# Side-chain replacements in a nanobody against a DUF1871 protein

The target was a DUF1871 domain-containing protein from Bacillota, possibly a single domain of it: MKYNKIEKIINDWDPINLFPYSPPDEYRTEIEKIYNSCDKVCDKEALGRLIYKVFVDEFGDDVFKFNVNKCVEIAGLILSEDTL

The starting binder was a nanobody of 126 residues: QVQLVESGGGPVEAGGSLRLSCAASGRGFDFYDVAWFRQAPGKEREFLSVLRLISGRESIADSVKGRFTMSRDPAKITVYLQMNGLKPEDTAVYYCAAVFVGRKRELRLESYYNDWGQGTQVTVSS

Here is the predicted structure of the unmutated complex.
């Protein structure tokens, strides 16, 4: 799984609605955690739960308002064969 | 980055009330976490409260719970600290601080706030 694809999908999603007010690398911490954990996570469902956990752990459920199902959808985009 | 200016401090009698203001300037203020800290003479700076502007969620230190509350104005450029039931031990310099949408576990730590006001003195007489 490529870092640049995760970065693009997460930044395009912008789940906290931070852009354009934040620097373009504001999600670096979350992207790195997802990337570094992907070697242990191979399927869409597991990656979706990982994405959900990373964002809730970092921002809290008062700020991150998406559910696990949305995160699984995002995981599907990351795992798809479509290139950047 | 935001620039922050506190106001509303001054002398007050024990049992009285004060409302401190934190006026902000800068883009994207609605995405900031804004906190109040205080520093009494000879003591370390103490966390009092934080308002997460993106969510409206307030977190308050146990030492002032029930007496202090945060709010913001409808224009969303000023944050307030309402202080009721003031005691002589509340005498301190009060600071507002801000960070662009801080991560949850760090909101009580002064080291995570990037932008600070100059402080406003509150003096509670007995």
């Amino acid at each position: 799984m490529k870092y640049n694809k995760i970065e693009k999908i997460i930044n395009d999603w912008d789940p906290i609605n931070l852009f354009p007010y934040s620097p373009p690398d504001e999600y670096r911490t979350e992207i790195e955690k997802i990337y570094n954990s992907c070697d242990k996570v191979c399927d869409k469902e597991a990656l979706g739960r990982l994405i959900y956990k990373v964002f809730v752990d970092e921002f809290g459920d008062d700020v991150f308002k998406f559910n696990v199902n949305k995160c699984v959808e995002i995981a599907g985009l990351i795992l798809s064969e479509d290139t950047l | 980055q935001v620039q922050l200016v506190e106001s509303g401090g001054g002398p007050v009698e024990a049992g009285g009330s004060l409302r401190l203001s934190c006026a902000a300037s800068g883009r994207g203020f609605d995405f900031y976490d804004v906190a109040w800290f205080r520093q009494a003479p000879g003591k370390e700076r103490e966390f009092l409260s934080v308002l997460r502007l993106i969510s409206g969620r307030e977190s308050i230190a146990d030492s002032v719970k029930g007496r202090f509350t945060m709010s913001r104005d409808p224009a969303k450029i000023t944050v307030y600290l309402q202080m009721n039931g003031l005691k002589p031990e509340d005498t301190a310099v009060y600071y507002c601080a801000a960070v662009f949408v801080g991560r949850k576990r760090e909101l009580r730590l002064e080291s995570y706030y990037n932008d600070w006001g100059q402080g406003t003195q509150v003096t509670v007489s007995s």

The site combined helical and loop surfaces. The target's helices supplied an acidic patch, including Glu26, Glu30 and Glu58, together with the aromatic Phe59. One target loop presented Ile16, Asn17, Leu18 and Tyr21, and another carried the acidic pair Asp61 and Asp62. The nanobody met these with its three complementarity-determining regions, CDR1, CDR2 and CDR3. Residues are numbered sequentially along each chain, without an antibody numbering scheme.

All structures were computer models, and their effects on binding were predicted rather than measured. Each round modified the incumbent, the best design up to that point, and was judged against it.

## Round 1: serine 55 to tyrosine

In silico, the affinity of the serine 55 to tyrosine variant declined sharply relative to the incumbent. Ser55, in CDR2, had rested against the target's Asp62 and formed a hydrogen bond with it. With tyrosine, the complex could not be modelled reliably, so no new contacts could be read. Tyrosine also has a hydroxyl, but holds it at the far end of a large ring, which probably could not fit where serine had. The starting design remained the incumbent.

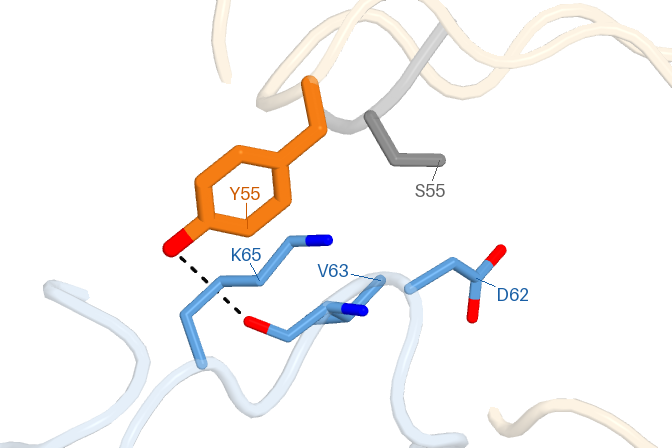
Serine 55 to tyrosine near the target's Asp62, Val63 and Lys65, with the old side chain gray, the new one orange and target residues blue. These views use one predicted model apiece and draw its polar contacts as dashes; the text follows the consensus of the predictions, so the two can differ.

## Round 2: arginine 27 to tryptophan and phenylalanine 100 to valine

Versus the incumbent, the variant with arginine 27 to tryptophan and phenylalanine 100 to valine was predicted to bind about equally well. Position 27, in CDR1, only grazed the target's Tyr21 with either side chain. In CDR3, Phe100 had covered the target's Leu18, Tyr21 and Ser22, whereas the smaller valine reached only Tyr21. The binder's Val101 also lost touch with Leu18. These losses carried no evident net cost, which the contacts did not explain. Neither replacement was kept.

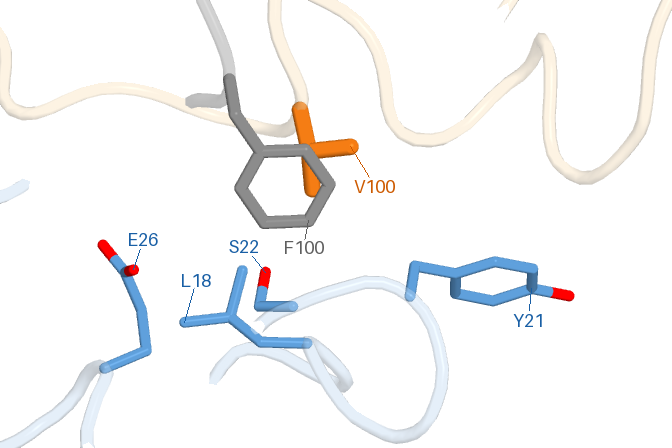
Phenylalanine 100 to valine, with the target's Leu18, Tyr21, Ser22 and Glu26.

## Round 3: glycine 28 to aspartate and phenylalanine 31 to arginine

For glycine 28 to aspartate with phenylalanine 31 to arginine, the computed call was that binding went up. Both positions lay in CDR1. Gly28 had made no consistent contact, but aspartate lay against the target's Tyr21 and hydrogen-bonded to it. Phe31 had leaned on that same tyrosine, whereas arginine reached along the target's Asn17 and hydrogen-bonded to the backbone of Ile16 and Asn17.

Exposed backbone carbonyls are good partners for arginine's hydrogen-bond donors, which phenylalanine lacks. Elsewhere, the binder's Arg103 gained a salt bridge to the target's Glu58, while its Val101 lost contact with the target's Phe59. The credit could not be divided between the replacements, and both entered the new incumbent.

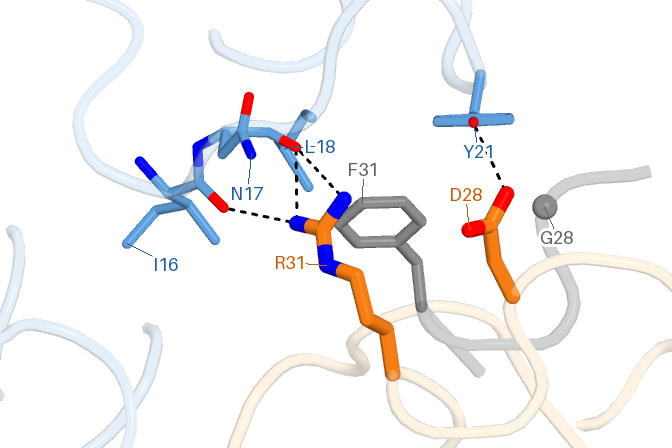
Phenylalanine 31 to arginine and glycine 28 to aspartate, with the target's Ile16, Asn17, Leu18 and Tyr21.

## Round 4: arginine 57 to lysine

The model returned essentially unaltered binding for arginine 57 to lysine. Arg57, in CDR2, had formed salt bridges with the target's Asp61 and Asp62. Lysine still lay against Asp62 but made neither bridge. Because it kept the positive charge, general attraction to the acidic loop may have mattered more here than exact pairing. The incumbent retained arginine.

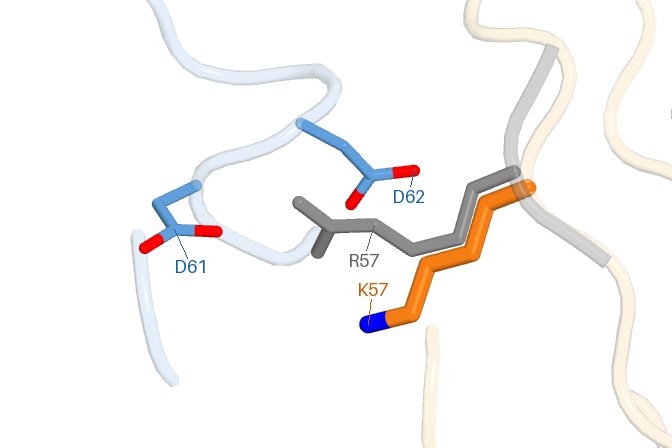
Arginine 57 to lysine beside the target's Asp61 and Asp62.

## Round 5: valine 101 to isoleucine

With valine 101 changed to isoleucine, the nanobody became a stronger binder in the prediction. Val101, in CDR3, had touched the target's Leu18. Isoleucine preserved that contact and extended to Ile16. It has valine's branched shape with one more carbon, so it probably filled this hydrophobic patch more completely. As the only change, it could be credited with the gain, and it was carried forward.

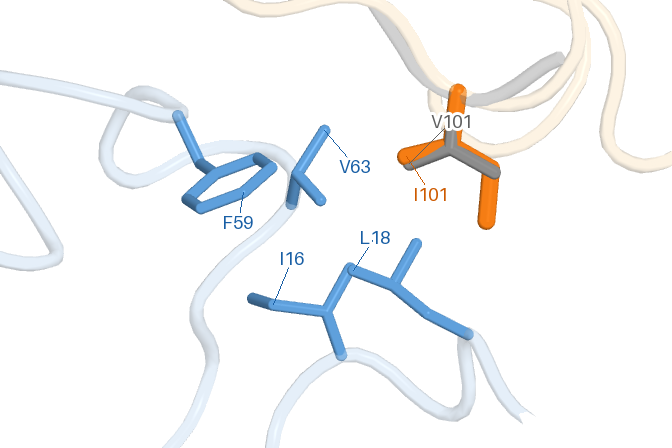
Valine 101 to isoleucine, with the target's Ile16, Leu18, Phe59 and Val63.

## Round 6: arginine 31 to asparagine

The computed affinity of the arginine 31 to asparagine variant fell below the incumbent's. Arginine's contact with the target's Asn17 and its hydrogen bonds to the backbone of Ile16 and Asn17 disappeared, and asparagine made no lasting contact in their place. Asparagine can donate hydrogen bonds too, but was probably too short to deliver them across this gap. Arg31 stayed.

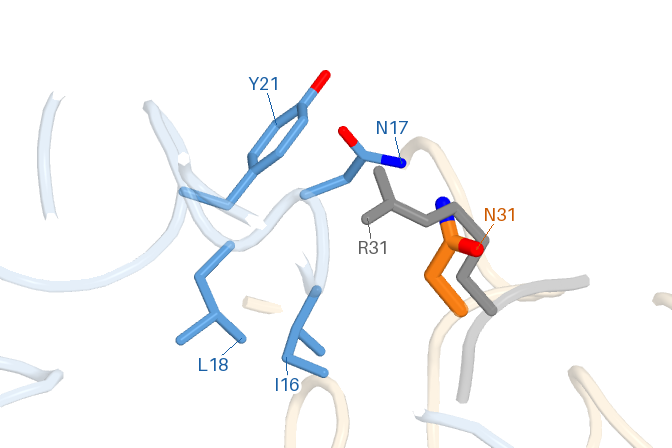
Arginine 31 to asparagine, with the target loop residues Ile16, Asn17, Leu18 and Tyr21.

## Round 7: serine 55 to aspartate and arginine 103 to lysine

Compared with the incumbent, serine 55 to aspartate plus arginine 103 to lysine was predicted to bind far worse. Asp55 lost serine's hydrogen bond and put a negative charge beside the target's Asp62. The binder's Arg57 also stopped resting against that residue.

In CDR3, Arg103 had formed salt bridges with the target's Glu26 and Glu30, hydrogen-bonded to the Glu26 backbone, and lain against Glu58 and Phe59. Lysine preserved all of this except the Glu26 salt bridge, and the binder's Tyr112 gained a hydrogen bond to Glu26. Repulsion at position 55 was a plausible cause of the decline, but neither replacement was isolated. Both were discarded.

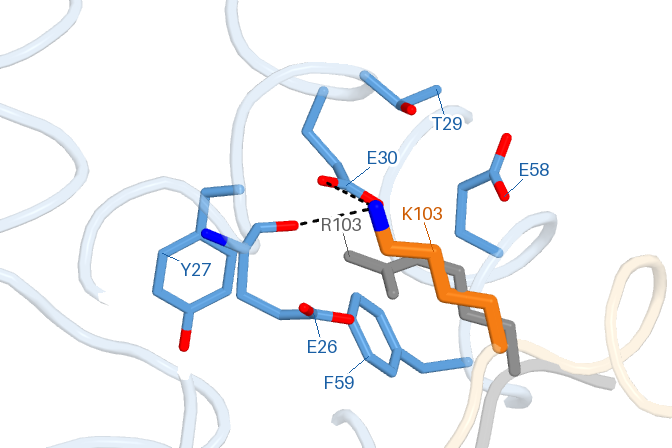
Arginine 103 to lysine, with target residues including Glu26, Glu30, Glu58 and Phe59.

## Round 8: valine 99 to isoleucine and arginine 105 to serine

Predicted binding was about flat for valine 99 to isoleucine with arginine 105 to serine. Both lay in CDR3, where position 99 had no regular contact with the target before or after. Arg105 had formed a salt bridge with the target's Glu58, but also sat near the positively charged Lys33. Serine merely brushed Glu58. Removing an attraction and a repulsion together may have left little net change. The pair was not adopted.

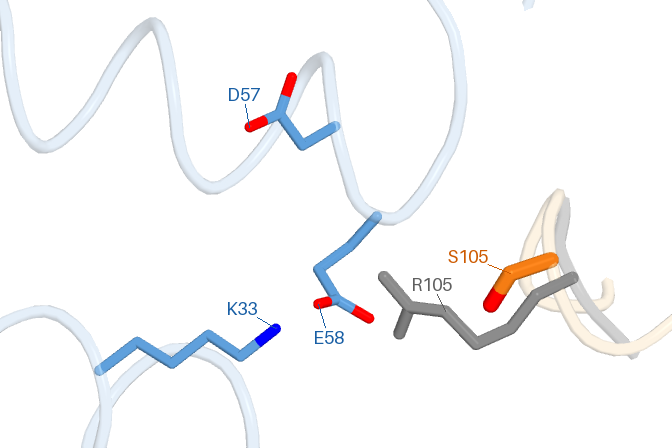
Arginine 105 to serine near the target's Lys33, Asp57 and Glu58.

## Round 9: valine 99 to isoleucine and serine 111 to glutamate

For valine 99 to isoleucine with serine 111 to glutamate, the model indicated improved binding. Neither CDR3 position touched the target consistently, with the old side chains or the new, so the contacts offered no explanation. An effect on the shape of the loop was conceivable. Ile99 had also appeared in the neutral round 8, but with a different partner, so the gain could not be assigned to Glu111 alone. Both replacements joined the incumbent.

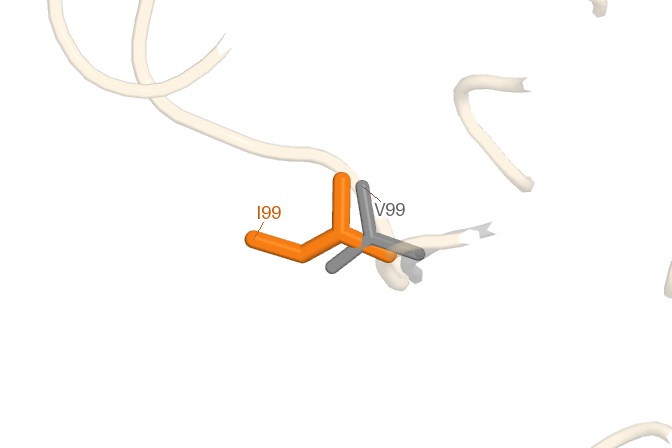
Valine 99 to isoleucine, with no target residue near enough to be drawn.

## Round 10: arginine 31 to asparagine and lysine 104 to threonine

Swapping in arginine 31 to asparagine and lysine 104 to threonine gave a weaker predicted binder. Asn31 again failed to replace arginine's hold on the target's Asn17. In CDR3, Thr104 kept the backbone-to-backbone hydrogen bond with the target's Glu58, as expected of a bond that uses no side-chain atoms, but lost lysine's contacts with Phe59 and Gly60. Since Asn31 had been unfavorable alone, the cost of threonine, if any, remained unclear. The incumbent stood.

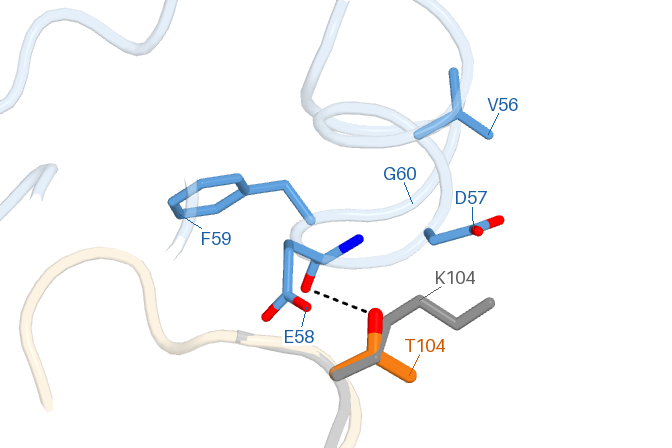
Lysine 104 to threonine, with target residues Val56 through Gly60.

## Round 11: serine 55 to leucine

In silico, serine 55 to leucine lowered affinity steeply relative to the incumbent. Leucine touched the target's Asp62 and Val63, but could not reproduce serine's hydrogen bond. Its neighbors in the binder suffered too: Arg52 lost its salt bridge to Asp62, and Arg57 lost its bridge to Asp61 and its close fit against Asp62. The added bulk apparently disturbed a polar network that was worth more than the new hydrophobic contact. Ser55 was retained.

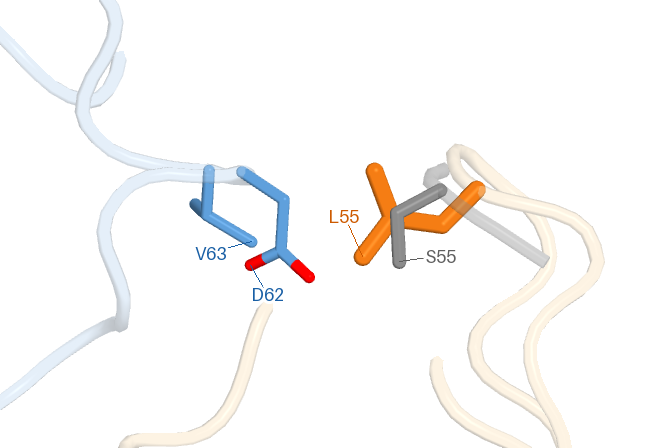
Serine 55 to leucine beside the target's Asp62 and Val63.

## Round 12: arginine 103 to glycine

Against the incumbent, the arginine 103 to glycine variant was expected to bind far worse. No dependable bound arrangement emerged for it. Glycine removed both the charged tip that had engaged the target's Glu26 and Glu30 and the long side chain that had lain against Glu58 and Phe59. It may also have loosened CDR3. This single replacement suggested that Arg103 anchored the interface, and the arginine was kept.

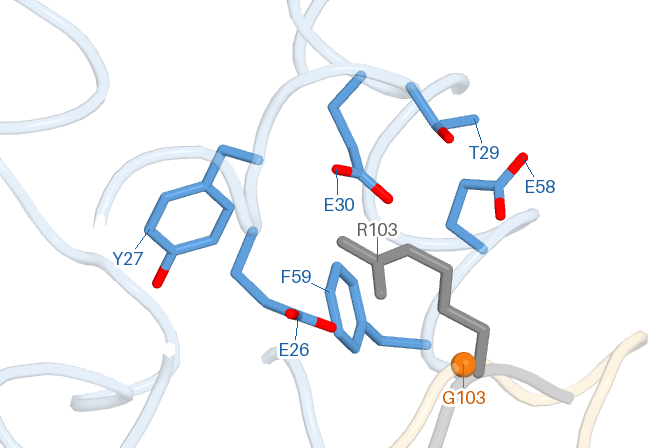
Arginine 103 to glycine, with target residues including Glu26, Glu30, Glu58 and Phe59.

## Round 13: serine 55 to lysine and phenylalanine 100 to tyrosine

The prediction for serine 55 to lysine with phenylalanine 100 to tyrosine was that binding went far down. Lys55 still touched the target's Asp62, but lost the hydrogen bond and came close to the like-charged Lys65. Tyr100 covered the target's Leu18 and Tyr21 as phenylalanine had. Elsewhere, the binder's Arg57 lost its salt bridge to Asp62, and its Ile101 lost a contact with the target's Phe59 that was present in the incumbent.

Position 55 was the likelier source of the loss, although tyrosine was not tested alone. The example suggested that a positive charge need not suit an acidic loop when another positive charge lies nearby. Neither replacement was kept.

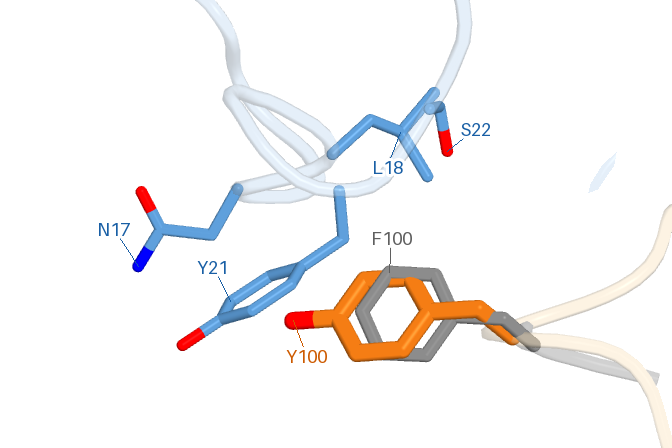
Phenylalanine 100 to tyrosine, with the target's Asn17, Leu18, Tyr21 and Ser22.

## Round 14: serine 55 to asparagine and glycine 102 to phenylalanine

Modelling serine 55 to asparagine with glycine 102 to phenylalanine gave severely impaired binding. Ser55 had been hydrogen-bonded to the target's Asp62, and Gly102, in CDR3, had only skimmed the target's Phe59. The variant could not be placed on the target with any certainty. Asparagine may have been too large for the serine's place, or the new ring may have crowded CDR3, and the round could not distinguish these possibilities. The incumbent was unchanged.

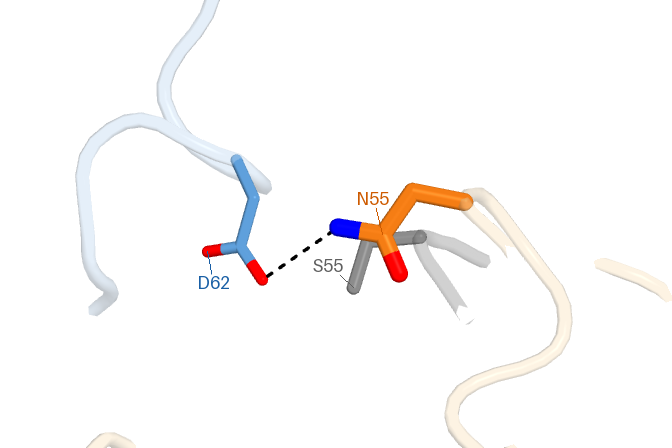
Serine 55 to asparagine beside the target's Asp62.

## Round 15: aspartate 28 to glycine and arginine 103 to alanine

With aspartate 28 to glycine and arginine 103 to alanine, the nanobody ended up a much weaker binder in the model. Asp28 no longer held a consistent contact in the incumbent, and the restored glycine only grazed the target's Tyr21. Ala103 scarcely reached the target's Glu26 and gave up arginine's salt bridges, hydrogen bond and packing.

The binder's Ile101 also came away from the target's Ile16, Leu18 and Phe59. New contacts from the binder's Ile54 to the target's Val63, and from Phe100 to the target's Ser22, evidently did not compensate. Together with round 12, this pointed to the loss of Arg103, though a contribution from position 28 was not excluded. Both replacements were dropped.

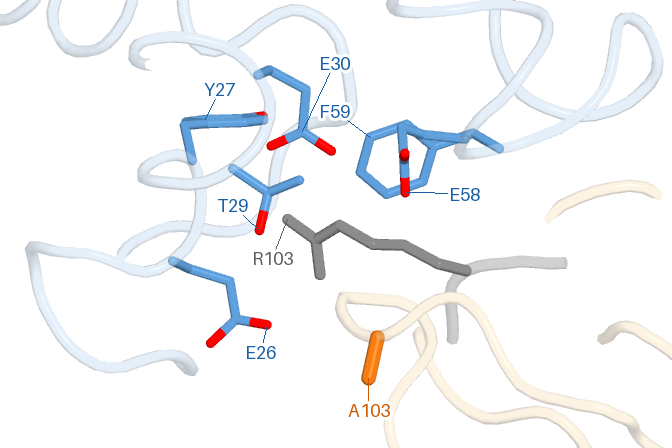
Arginine 103 to alanine, with target residues including Glu26, Glu30, Glu58 and Phe59.

## Round 16: arginine 57 to asparagine and isoleucine 101 to aspartate

The computed affinity of the variant with arginine 57 to asparagine and isoleucine 101 to aspartate fell far below the incumbent's. Its bound position was too uncertain for contacts to be assigned. Unlike the earlier lysine, Asn57 removed the positive charge facing the target's Asp61 and Asp62. Asp101 introduced a carboxylate where isoleucine had nestled among the target's Ile16, Leu18 and Phe59, and burying a charge among such residues is generally costly. Either change could have been responsible, and neither was carried forward.

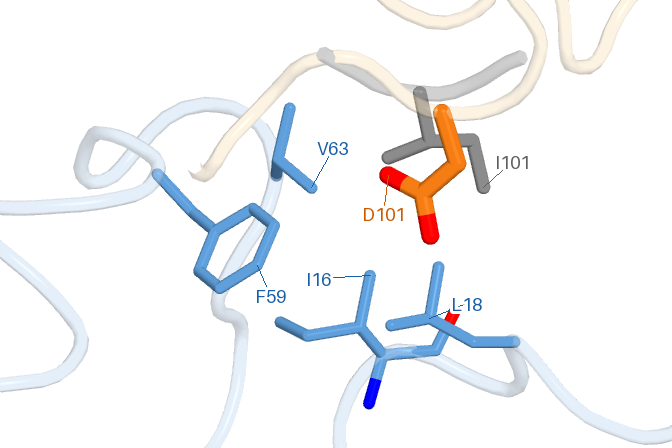
Isoleucine 101 to aspartate, with the variant laid onto the earlier design's pose beside the target's Ile16, Leu18, Phe59 and Val63.

## Round 17: aspartate 28 to tyrosine and arginine 52 to leucine

Versus the incumbent, aspartate 28 to tyrosine with arginine 52 to leucine was predicted to bind far worse. Again, modelling gave no trustworthy complex. Asp28 had had no steady partner, whereas Arg52, in CDR2, had hydrogen-bonded to the backbone of the target's Phe59 and formed a salt bridge with Asp62. A leucine side chain can do neither, making it the more likely cause, although a bulky Tyr28 might also have interfered. The incumbent was retained.

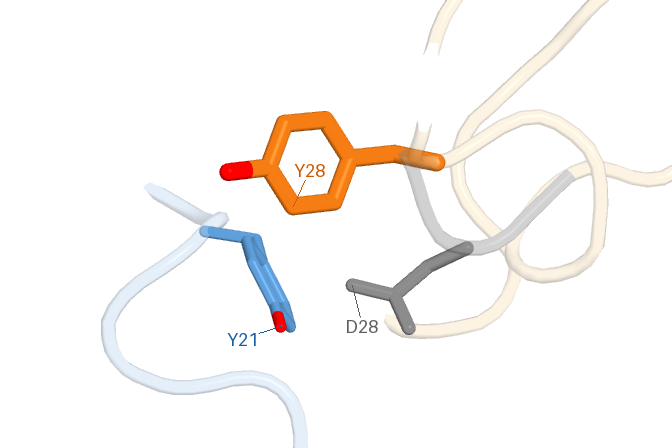
Aspartate 28 to tyrosine, with the variant laid onto the earlier design's pose near the target's Tyr21.

## The final design

The best design overall was the incumbent established in round 9: QVQLVESGGGPVEAGGSLRLSCAASGRDFDRYDVAWFRQAPGKEREFLSVLRLISGRESIADSVKGRFTMSRDPAKITVYLQMNGLKPEDTAVYYCAAIFIGRKRELRLEEYYNDWGQGTQVTVSS

It carried five replacements: glycine 28 to aspartate, phenylalanine 31 to arginine, valine 99 to isoleucine, valine 101 to isoleucine and serine 111 to glutamate. It was predicted to bind far better than the starting nanobody, and its interface was modelled with confidence.

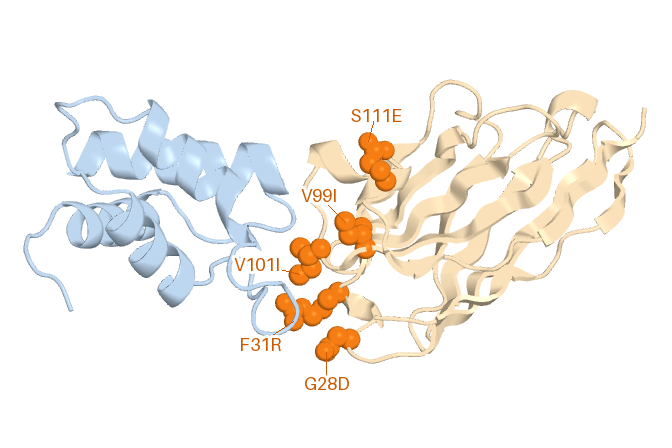
The final complex, with the target pale blue, the binder pale orange and the side chains that differ from the start as orange spheres.

## What the target wanted from a binder

The predictions favored positive side chains reaching into the target's acidic patches. The clearest case was the binder's Arg103, which engaged the target's Glu26 and Glu30 while lying against Glu58 and Phe59. Beside it, Lys104 added a backbone hydrogen bond to the target's Glu58. In CDR2, Arg52 and Arg57 addressed the Asp61 and Asp62 loop, with lysine tolerated at 57. Between them, the models favored the small, uncharged Ser55, hydrogen-bonded to the target's Asp62.

At the target's Ile16, Leu18 and Phe59, the predictions favored a hydrophobic residue at binder position 101, with isoleucine ahead of valine. Phe100 covered the target's Leu18 and Tyr21, but seemed less demanding. Position 31 was best served by a long hydrogen-bond donor, arginine, reaching the target's Asn17 backbone. Asp28, Ile99 and Glu111 came from favorable pairs, but had no steady contacts in the final model and no individually established benefit.

The predictions argued most clearly against bulk at position 55 and against cutting back Arg103 or Arg31. With less certainty, because the evidence came from paired replacements, they also disfavored either charge at 55, a negative charge at 101, a large ring at 102, and loss of the positive charge at 52 or 57.